# Shaping an antibody against a lipoyl-binding domain

The target is a lipoyl-binding domain-containing protein from Bilateria, possibly just one domain of it.

Target sequence: MHFHPKALKDVKGQIGAPMPGKVVDIKVKEGSRIEKGKQLCVLSAMKMETVVNSPMSGTIKKIYITRDMHLEGDDLILEIE

The site combines beta strands with neighbouring loops, and the binder is an antibody Fv made of VH and VL chains.

Starting design: VH: EVQLLESGGGLVQPGGSLRLSCAASGFIFDDAIMMWVRQAPGKGLEWVSGINFQLKSTVYADSVKGRFTISRDNSKNTLYLQMNSLRAEDTAVYYCAYYDTDIIIRTLENIWGQGTMVTVSS VL: DIQMTQSPSTLSASVGDRVTITCRASQSIRTSLAWYQQKPGKAPKLLIYKASTLQSGVPSRFSGSGSGTEFTLTISSLQPDDFATYYCQQIYDDVTFGQGTKVEIK

Modelled complex:
Amino acid sequence: MHFHPKALKDVKGQIGAPMPGKVVDIKVKEGSRIEKGKQLCVLSAMKMETVVNSPMSGTIKKIYITRDMHLEGDDLILEIE
Amino acid sequence: EVQLLESGGGLVQPGGSLRLSCAASGFIFDDAIMMWVRQAPGKGLEWVSGINFQLKSTVYADSVKGRFTISRDNSKNTLYLQMNSLRAEDTAVYYCAYYDTDIIIRTLENIWGQGTMVTVSS
Amino acid sequence: DIQMTQSPSTLSASVGDRVTITCRASQSIRTSLAWYQQKPGKAPKLLIYKASTLQSGVPSRFSGSGSGTEFTLTISSLQPDDFATYYCQQIYDDVTFGQGTKVEIK
Repeated sequence: MHFHPKALKDVKGQIGAPMPGKVVDIKVKEGSRIEKGKQLCVLSAMKMETVVNSPMSGTIKKIYITRDMHLEGDDLILEIE
Repeated sequence: EVQLLESGGGLVQPGGSLRLSCAASGFIFDDAIMMWVRQAPGKGLEWVSGINFQLKSTVYADSVKGRFTISRDNSKNTLYLQMNSLRAEDTAVYYCAYYDTDIIIRTLENIWGQGTMVTVSS
Repeated sequence: DIQMTQSPSTLSASVGDRVTITCRASQSIRTSLAWYQQKPGKAPKLLIYKASTLQSGVPSRFSGSGSGTEFTLTISSLQPDDFATYYCQQIYDDVTFGQGTKVEIK
């Protein structure tokens, strides 16, 4: 069984998958500075590509996903500080 | 409060066309996945079509590809389903549904309208 | 397409009974499953999402369990308001529904 951490609602900057999907593309790197609304990654969900946009500005602390990984809702994508 | 209201159903002959509308209120339309789901009388639920507004990506069930088109009008907060070349088997109540893609909330909850009836009969 | 099979198709139960409805997926969907209640003439109402998370405003007598291919909706003590048809739905890869389970109150 493969464990993937969940994004905790109480931890600011933890960005979770909004829905189940496969990671198609990752638009940022650790250490990147980003603005609110910046594209973080693309998921394939419900046979459609869905962009996950940053809800905040900051610096990418850590990325927990890789291309082709299948996520469930709330699976941790990355942390912003 | 989020609300969805379908309209545009009615009686139509085979081969005819109808356009369904789903008026939305109480949420930001641009951060949504919306879909149409239908239910034939006395039958179960069948997914018909979906749209991701961020990328304008659309998808259709095989049974409706080439005949139905999902679209939106941001100025009216309205989702549409254009149905062409209608067949008897398209007879159903058509629901629109909203899936929230807000990554702050992350509830995976969804909201459904009350449905609009489409009857395809000679 | 991922096929969802519900059982039973119909069940009859008395007020106060524990009711269990099952849903089986044709392949693993991990926990990407929802349960809906639909009363005649009404739209489906979400009860459970992510297999076991209770939607806000849903009575605690409803619970969901399972992962992978087998899932269960349980009503711990059936109430008159629970007469309805119940559907499971998966959104793991595509969107498909189970065929429904009609719960009739004796």

At the start, target M19, P20 and M46 offer a nonpolar patch shared by both chains. VH also meets the target's E49–V52 strand, while VL faces its charged K47, E72 and D74. Binder residues are marked VH or VL, and numbering runs sequentially along each chain. All structures and binding effects here are computed, not measured.

## The target strand and flanking loops

Is VH N52Y harmful or helpful to the complex? Helpful, by prediction, and it becomes the running best. The asparagine hydrogen-bonds to target T50 and the E49 backbone. Tyrosine lies against T50 and V51 and bonds to the V51 backbone, probably covering the strand better. VH Q54 and S57 gain hydrogen bonds along that strand, although VH R106 loses its salt bridge to target D74.

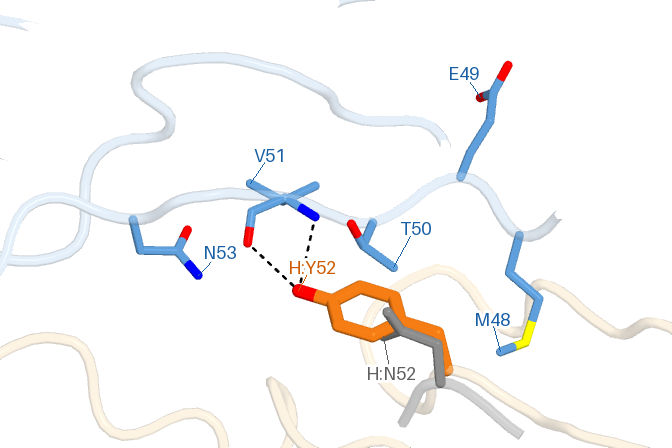
VH N52Y beside target T50 and V51, with the old side chain gray, the new one orange and target residues blue. Dashes in these pictures mark polar contacts in a single prediction; the text follows the consensus of the predictions, so the two can differ.

Does VH Q54E + VH R106F outperform the running best? No, it is predicted to underperform badly. The glutamine hydrogen-bonds to target N53, while the arginine touches A7 and bonds to the Q14 backbone. The variant cannot be placed reliably on the target, so its contacts are unknown and neither mutation can be singled out.

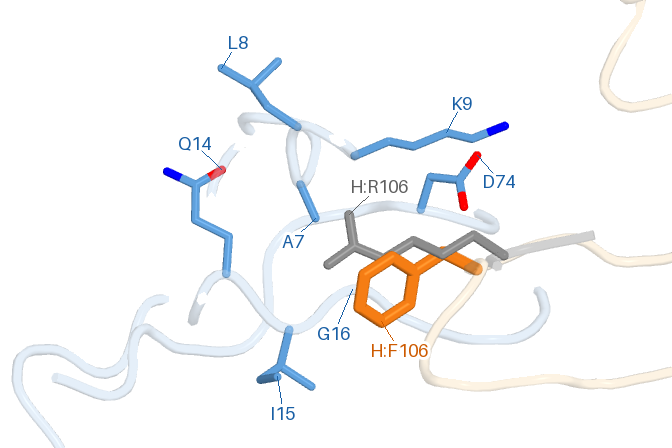
VH R106F near target A7, K9, Q14 and D74.

Which word fits binding with VL Y92T + VL D93L: stronger or weaker? Much weaker, as computed. In the running best, VL Y92 rests on target H70, and VL D93 pairs with the M46 and K47 backbone and forms a salt bridge to K47. No dependable structure emerges, but losing both a ring and a complementary charge is a plausible cost.

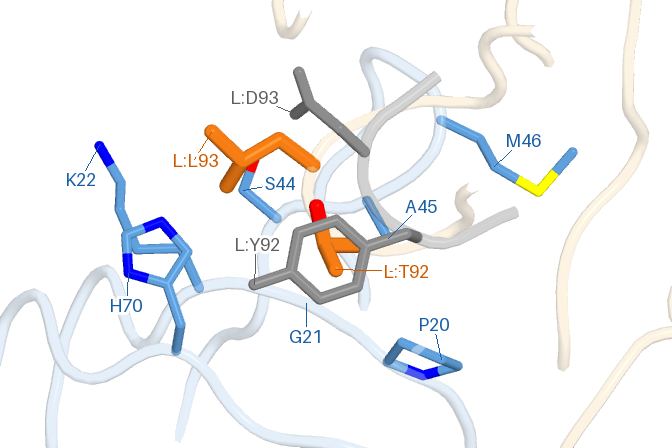
VL Y92T and VL D93L near target P20, M46 and H70.

How does VH Y52N + VH I104V look for binding? Poor; predicted binding deteriorates. The restored asparagine hydrogen-bonds to target T50 but lacks tyrosine's packing and its bond to the V51 backbone. The shorter valine no longer holds contact with target P55, and VH Q54 loses its bond to target N53. Either mutation could contribute.

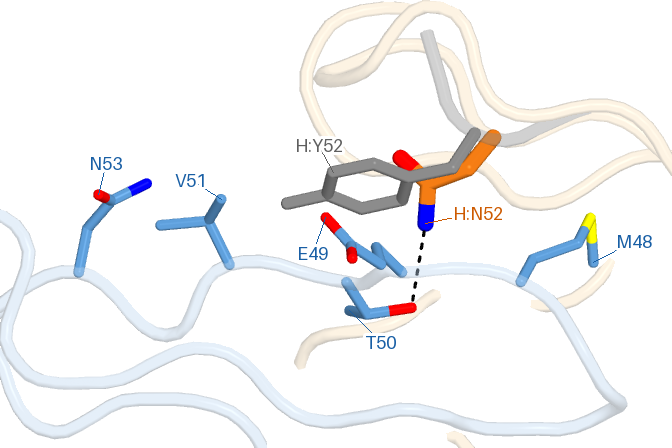
VH Y52N beside target T50, V51 and N53.

Is VH Q54E + VH R106F + VL Y92W harmful or helpful? Very harmful, in the prediction. The original residues meet target N53, A7 and H70 respectively, and the variant has no trustworthy bound arrangement. The VH pair already fares badly without the tryptophan, so this says little about VL Y92W itself.

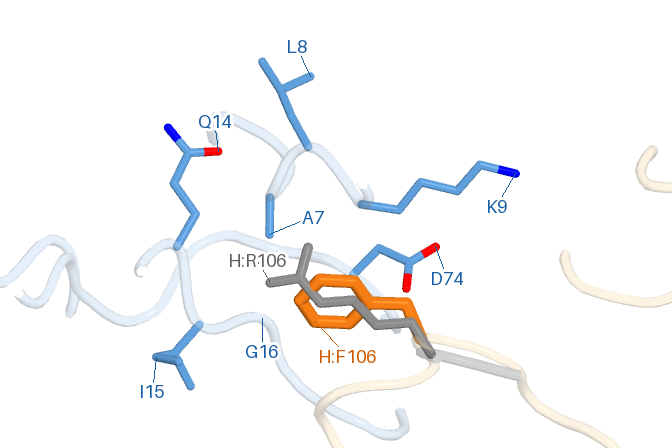
VH R106F with target A7, L8, K9 and Q14.

Is it fair to say VH Y52W + VL T31Y beats the running best? No, its modelled binding falls far short. VH Y52 fits against target T50 and V51, and VL T31 hydrogen-bonds to target E72. Larger rings might crowd either spot, though without a reliable structure that remains a guess.

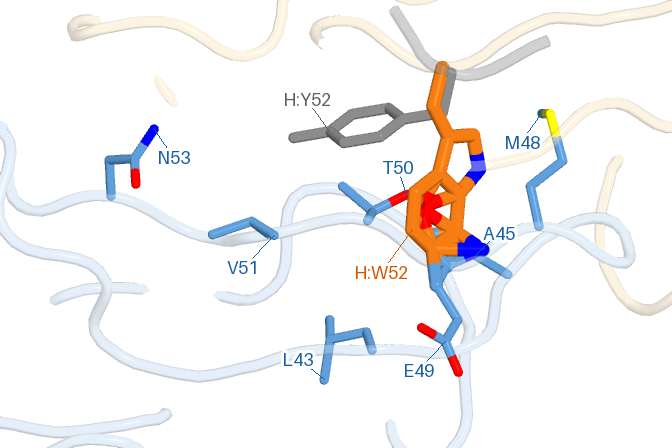
VH Y52W near target M48, T50 and V51.

Is binding stronger or weaker with VH Y52K + VH I104L + VL D93T? Far weaker, by computation. These mutations remove the ring on the target strand, reshape the side chain on target P55 and neutralize a partner of target K47. The new complex is too uncertain to show which matters most. Only VH N52Y is carried forward so far.

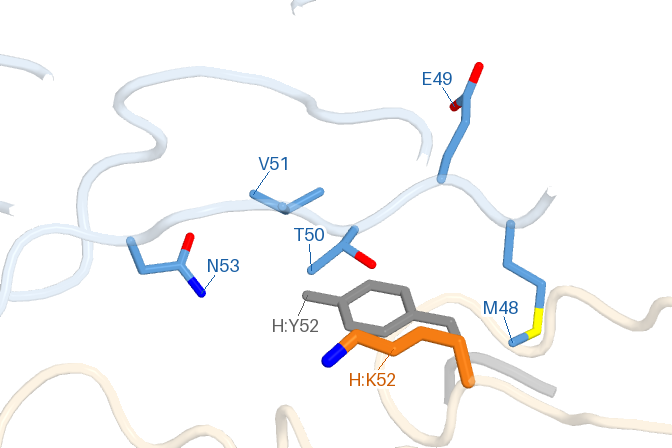
VH Y52K beside target E49, T50 and V51.

## Around the target's prolines and methionines

How does VH K56G + VL Y92W look for binding? Very promising: predicted binding improves greatly, and both mutations enter the running best. Tryptophan keeps tyrosine's packing and backbone hydrogen bond with target H70, and its broader ring also reaches P20, L71 and E72. VH T101 shifts from target M19 to P18, while VL R30 and D93 each lose hydrogen bonding to the target backbone. VH position 56 has no lasting target contact before or after. Wider packing is an appealing explanation, but glycine may also help by relaxing its loop.

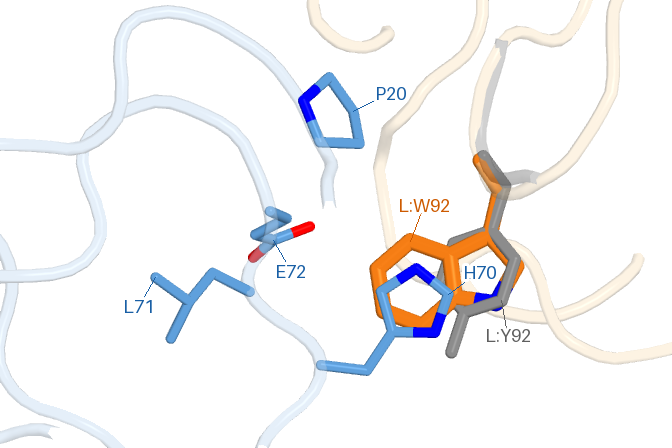
VL Y92W among target P20, H70, L71 and E72.

Does VH G50D + VH Y99E + VL D94N harm or help the complex? It is predicted to harm it severely. VH G50 sits just within reach of target M48, VH Y99 lies on target M19 and M46, and VL D94 touches target K47. The variant's placement is unresolved, but acids would probably be costly to bury beside these methionines.

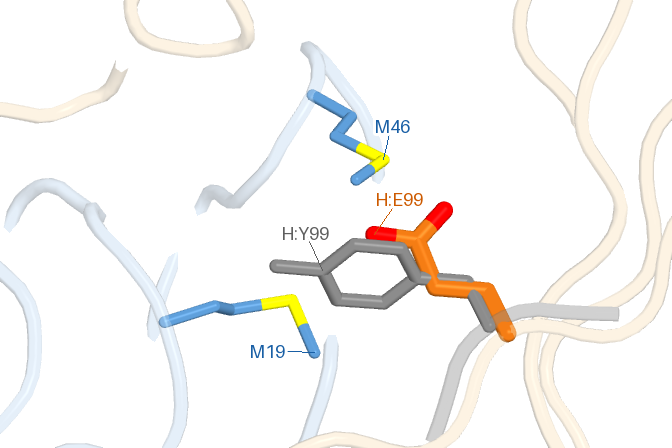
VH Y99E near target M19 and M46, with the variant laid onto the earlier design's pose.

## CDR-H3 and the target's N-terminal loop

Does VH D100Y + VH T101Y + VH R106F outperform the running best? Yes, it is predicted to, and all three are kept. VH Y101 retains threonine's packing on target P18, trading a hydrogen bond to that backbone for packing and a hydrogen bond with D74. VH F106 gives up arginine's bonds to the target A7 and Q14 backbone, but extends its packing from A7 and K9 to L8 and D74. VH position 100 makes no steady contact either way. The rings at 101 and 106 may cover this surface better, though the credit belongs to the set.

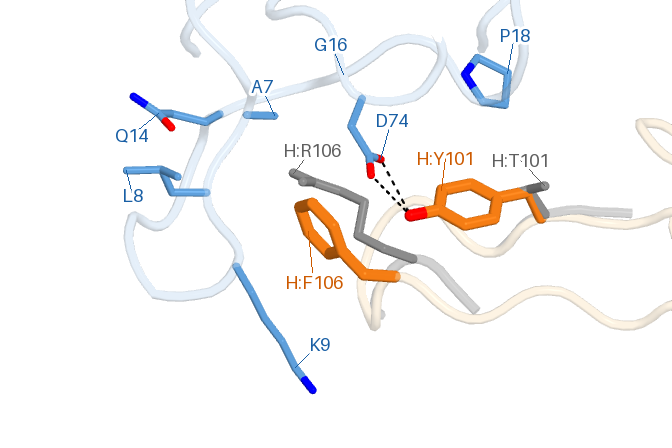
VH T101Y and VH R106F with target A7, L8, K9, P18 and D74.

Stronger or weaker: which describes binding with VH F106Y? Neither; it is computed to be about equal, and phenylalanine stays. Tyrosine keeps target A7, K9 and D74 but loses L8. Its hydroxyl gains no bond to the target, suggesting that the ring is the useful part.

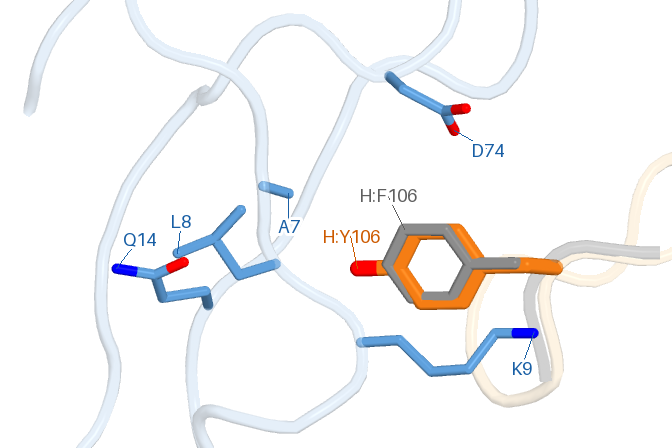
VH F106Y near target A7, L8, K9 and D74.

How does VH I105F look for binding? Unremarkable, with predicted binding essentially unchanged, so it is not kept. Isoleucine and phenylalanine both merely graze target K9, and the extra bulk apparently finds little to rest on.

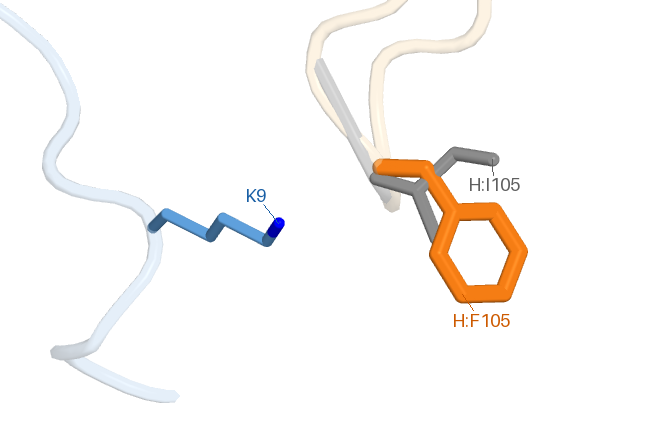
VH I105F beside target K9.

## The M46–E49 stretch of the target

Is VH G50R + VL I91R + VL D93G harmful or helpful? Strongly harmful, as modelled. VH G50 lies near target M48, VL I91 nestles against target P20 and M46, and VL D93 forms a salt bridge with target K47. No convincing complex results. Long, charged arginines probably suit the nonpolar patch poorly, and glycine cannot supply the salt bridge.

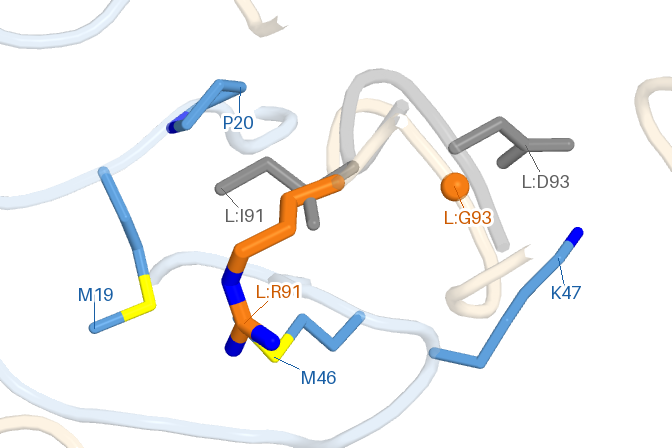
VL I91R and VL D93G near target P20, M46 and K47, with the variant overlaid on the earlier design's pose.

Can VH L55R + VH S57K + VH F106L be said to surpass the running best? No, it is expected to bind far worse. VH R55 gains a salt bridge to target E49 but keeps only V51 from leucine's packing along E49–V51. VH K57 loses serine's bond to the target E49 backbone, VH L106 holds only target K9, and VH Q54 loses its bond to target N53. The new charge pair seemingly cannot offset these losses.

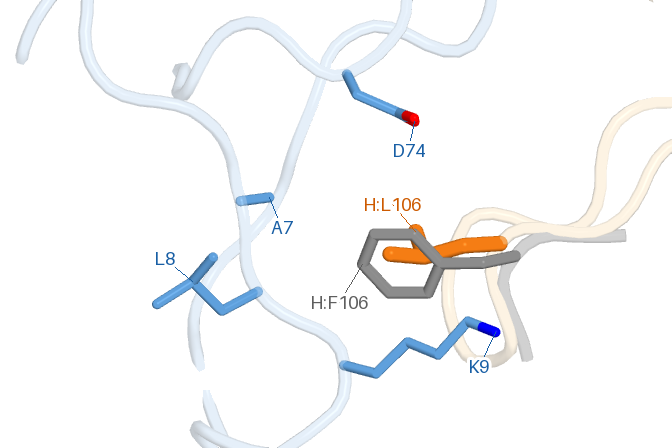
VH F106L with target A7, L8, K9 and D74.

Does VH G50M + VL D94Y make binding stronger or weaker? Much weaker, by prediction. Where glycine only brushes target M48, methionine presses on M46 and M48, and the tyrosine touches K47 as aspartate does. However, VH I33 and Y99 lose target M46, and VH V59 loses target K47. The added bulk may displace packing that already works.

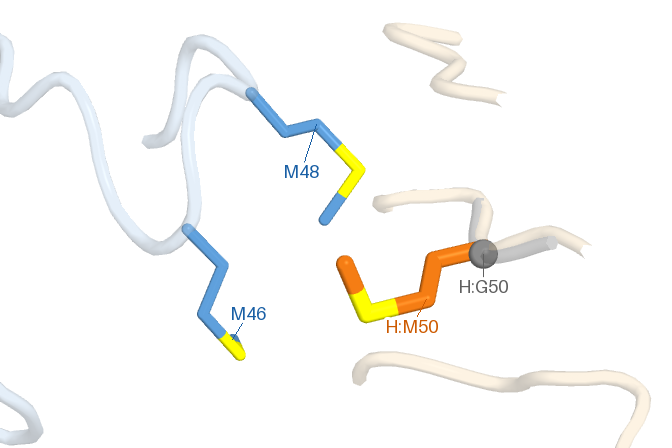
VH G50M beside target M46 and M48.

How does binding look with VH V59Y + VH Y101L + VL R30K? Poor; it declines in the computation. VH Y59 keeps target K47 but loses valine's contact with M48. VH L101 keeps target P18 but loses both packing and hydrogen bonding with D74. VL K30 touches target E72 just as arginine does, so the VH changes are likelier causes, though neither is isolated.

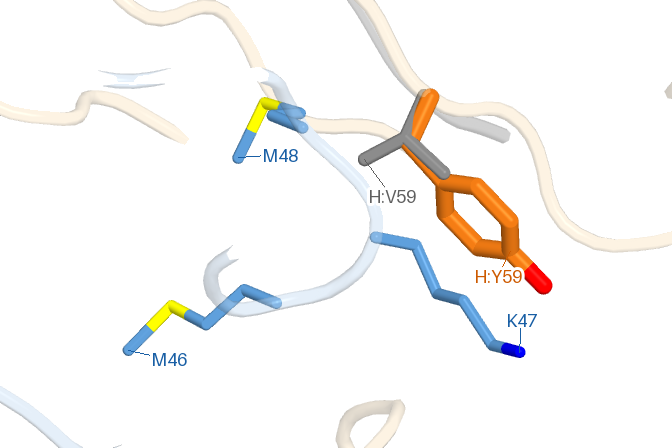
VH V59Y near target M46, K47 and M48.

## CDR-L2 and the acidic loop

Is VL K50Q harmful or helpful? Neither; it is predicted to be roughly neutral, and lysine stays. The salt bridge to target D74 gives way to hydrogen bonds with D74 and the G73 backbone, which appear to compensate for the lost charge.

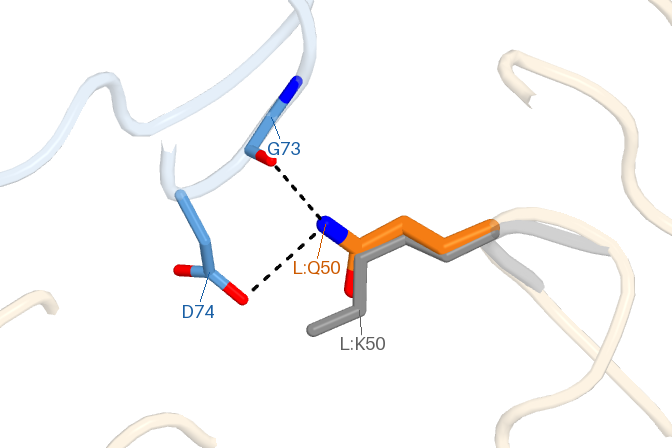
VL K50Q beside target G73 and D74.

## The whole interface

The best design overall carries VH N52Y + K56G + D100Y + T101Y + R106F together with VL Y92W. It is predicted to bind far better than the start, and its interface is modelled with confidence.

Final design: VH: EVQLLESGGGLVQPGGSLRLSCAASGFIFDDAIMMWVRQAPGKGLEWVSGIYFQLGSTVYADSVKGRFTISRDNSKNTLYLQMNSLRAEDTAVYYCAYYYYDIIIFTLENIWGQGTMVTVSS VL: DIQMTQSPSTLSASVGDRVTITCRASQSIRTSLAWYQQKPGKAPKLLIYKASTLQSGVPSRFSGSGSGTEFTLTISSLQPDDFATYYCQQIWDDVTFGQGTKVEIK

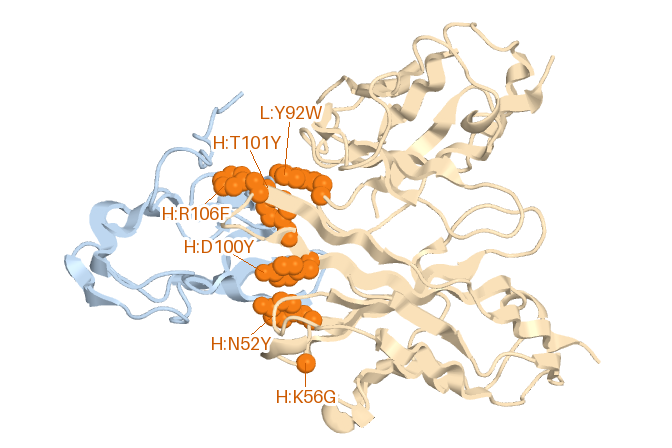
The final complex, with the target pale blue, the binder pale orange and side chains that differ from the start as orange spheres.

The predictions favor aromatic rings around a preserved nonpolar centre. Tyrosine at VH 52, on the target's T50–V51 strand, has the clearest support because it helps alone. Tryptophan at VL 92 by target P20 and H70–E72, tyrosine at VH 101 by target P18 and D74, and phenylalanine at VH 106 by target A7–K9 are favored within combinations. Tyrosine serves about equally at VH 106, as do phenylalanine at VH 105 and glutamine at VL 50.

They also favor keeping VH Y99 and VL I91 on target M46, glycine at VH 50, aspartate at VL 93 opposite target K47, and VH Q54, L55 and S57 along the strand, although this evidence comes from grouped mutations. The changes to avoid appear to be new charge or crowding around the target's methionines, new charges along its strand, and smaller side chains in place of well-seated rings.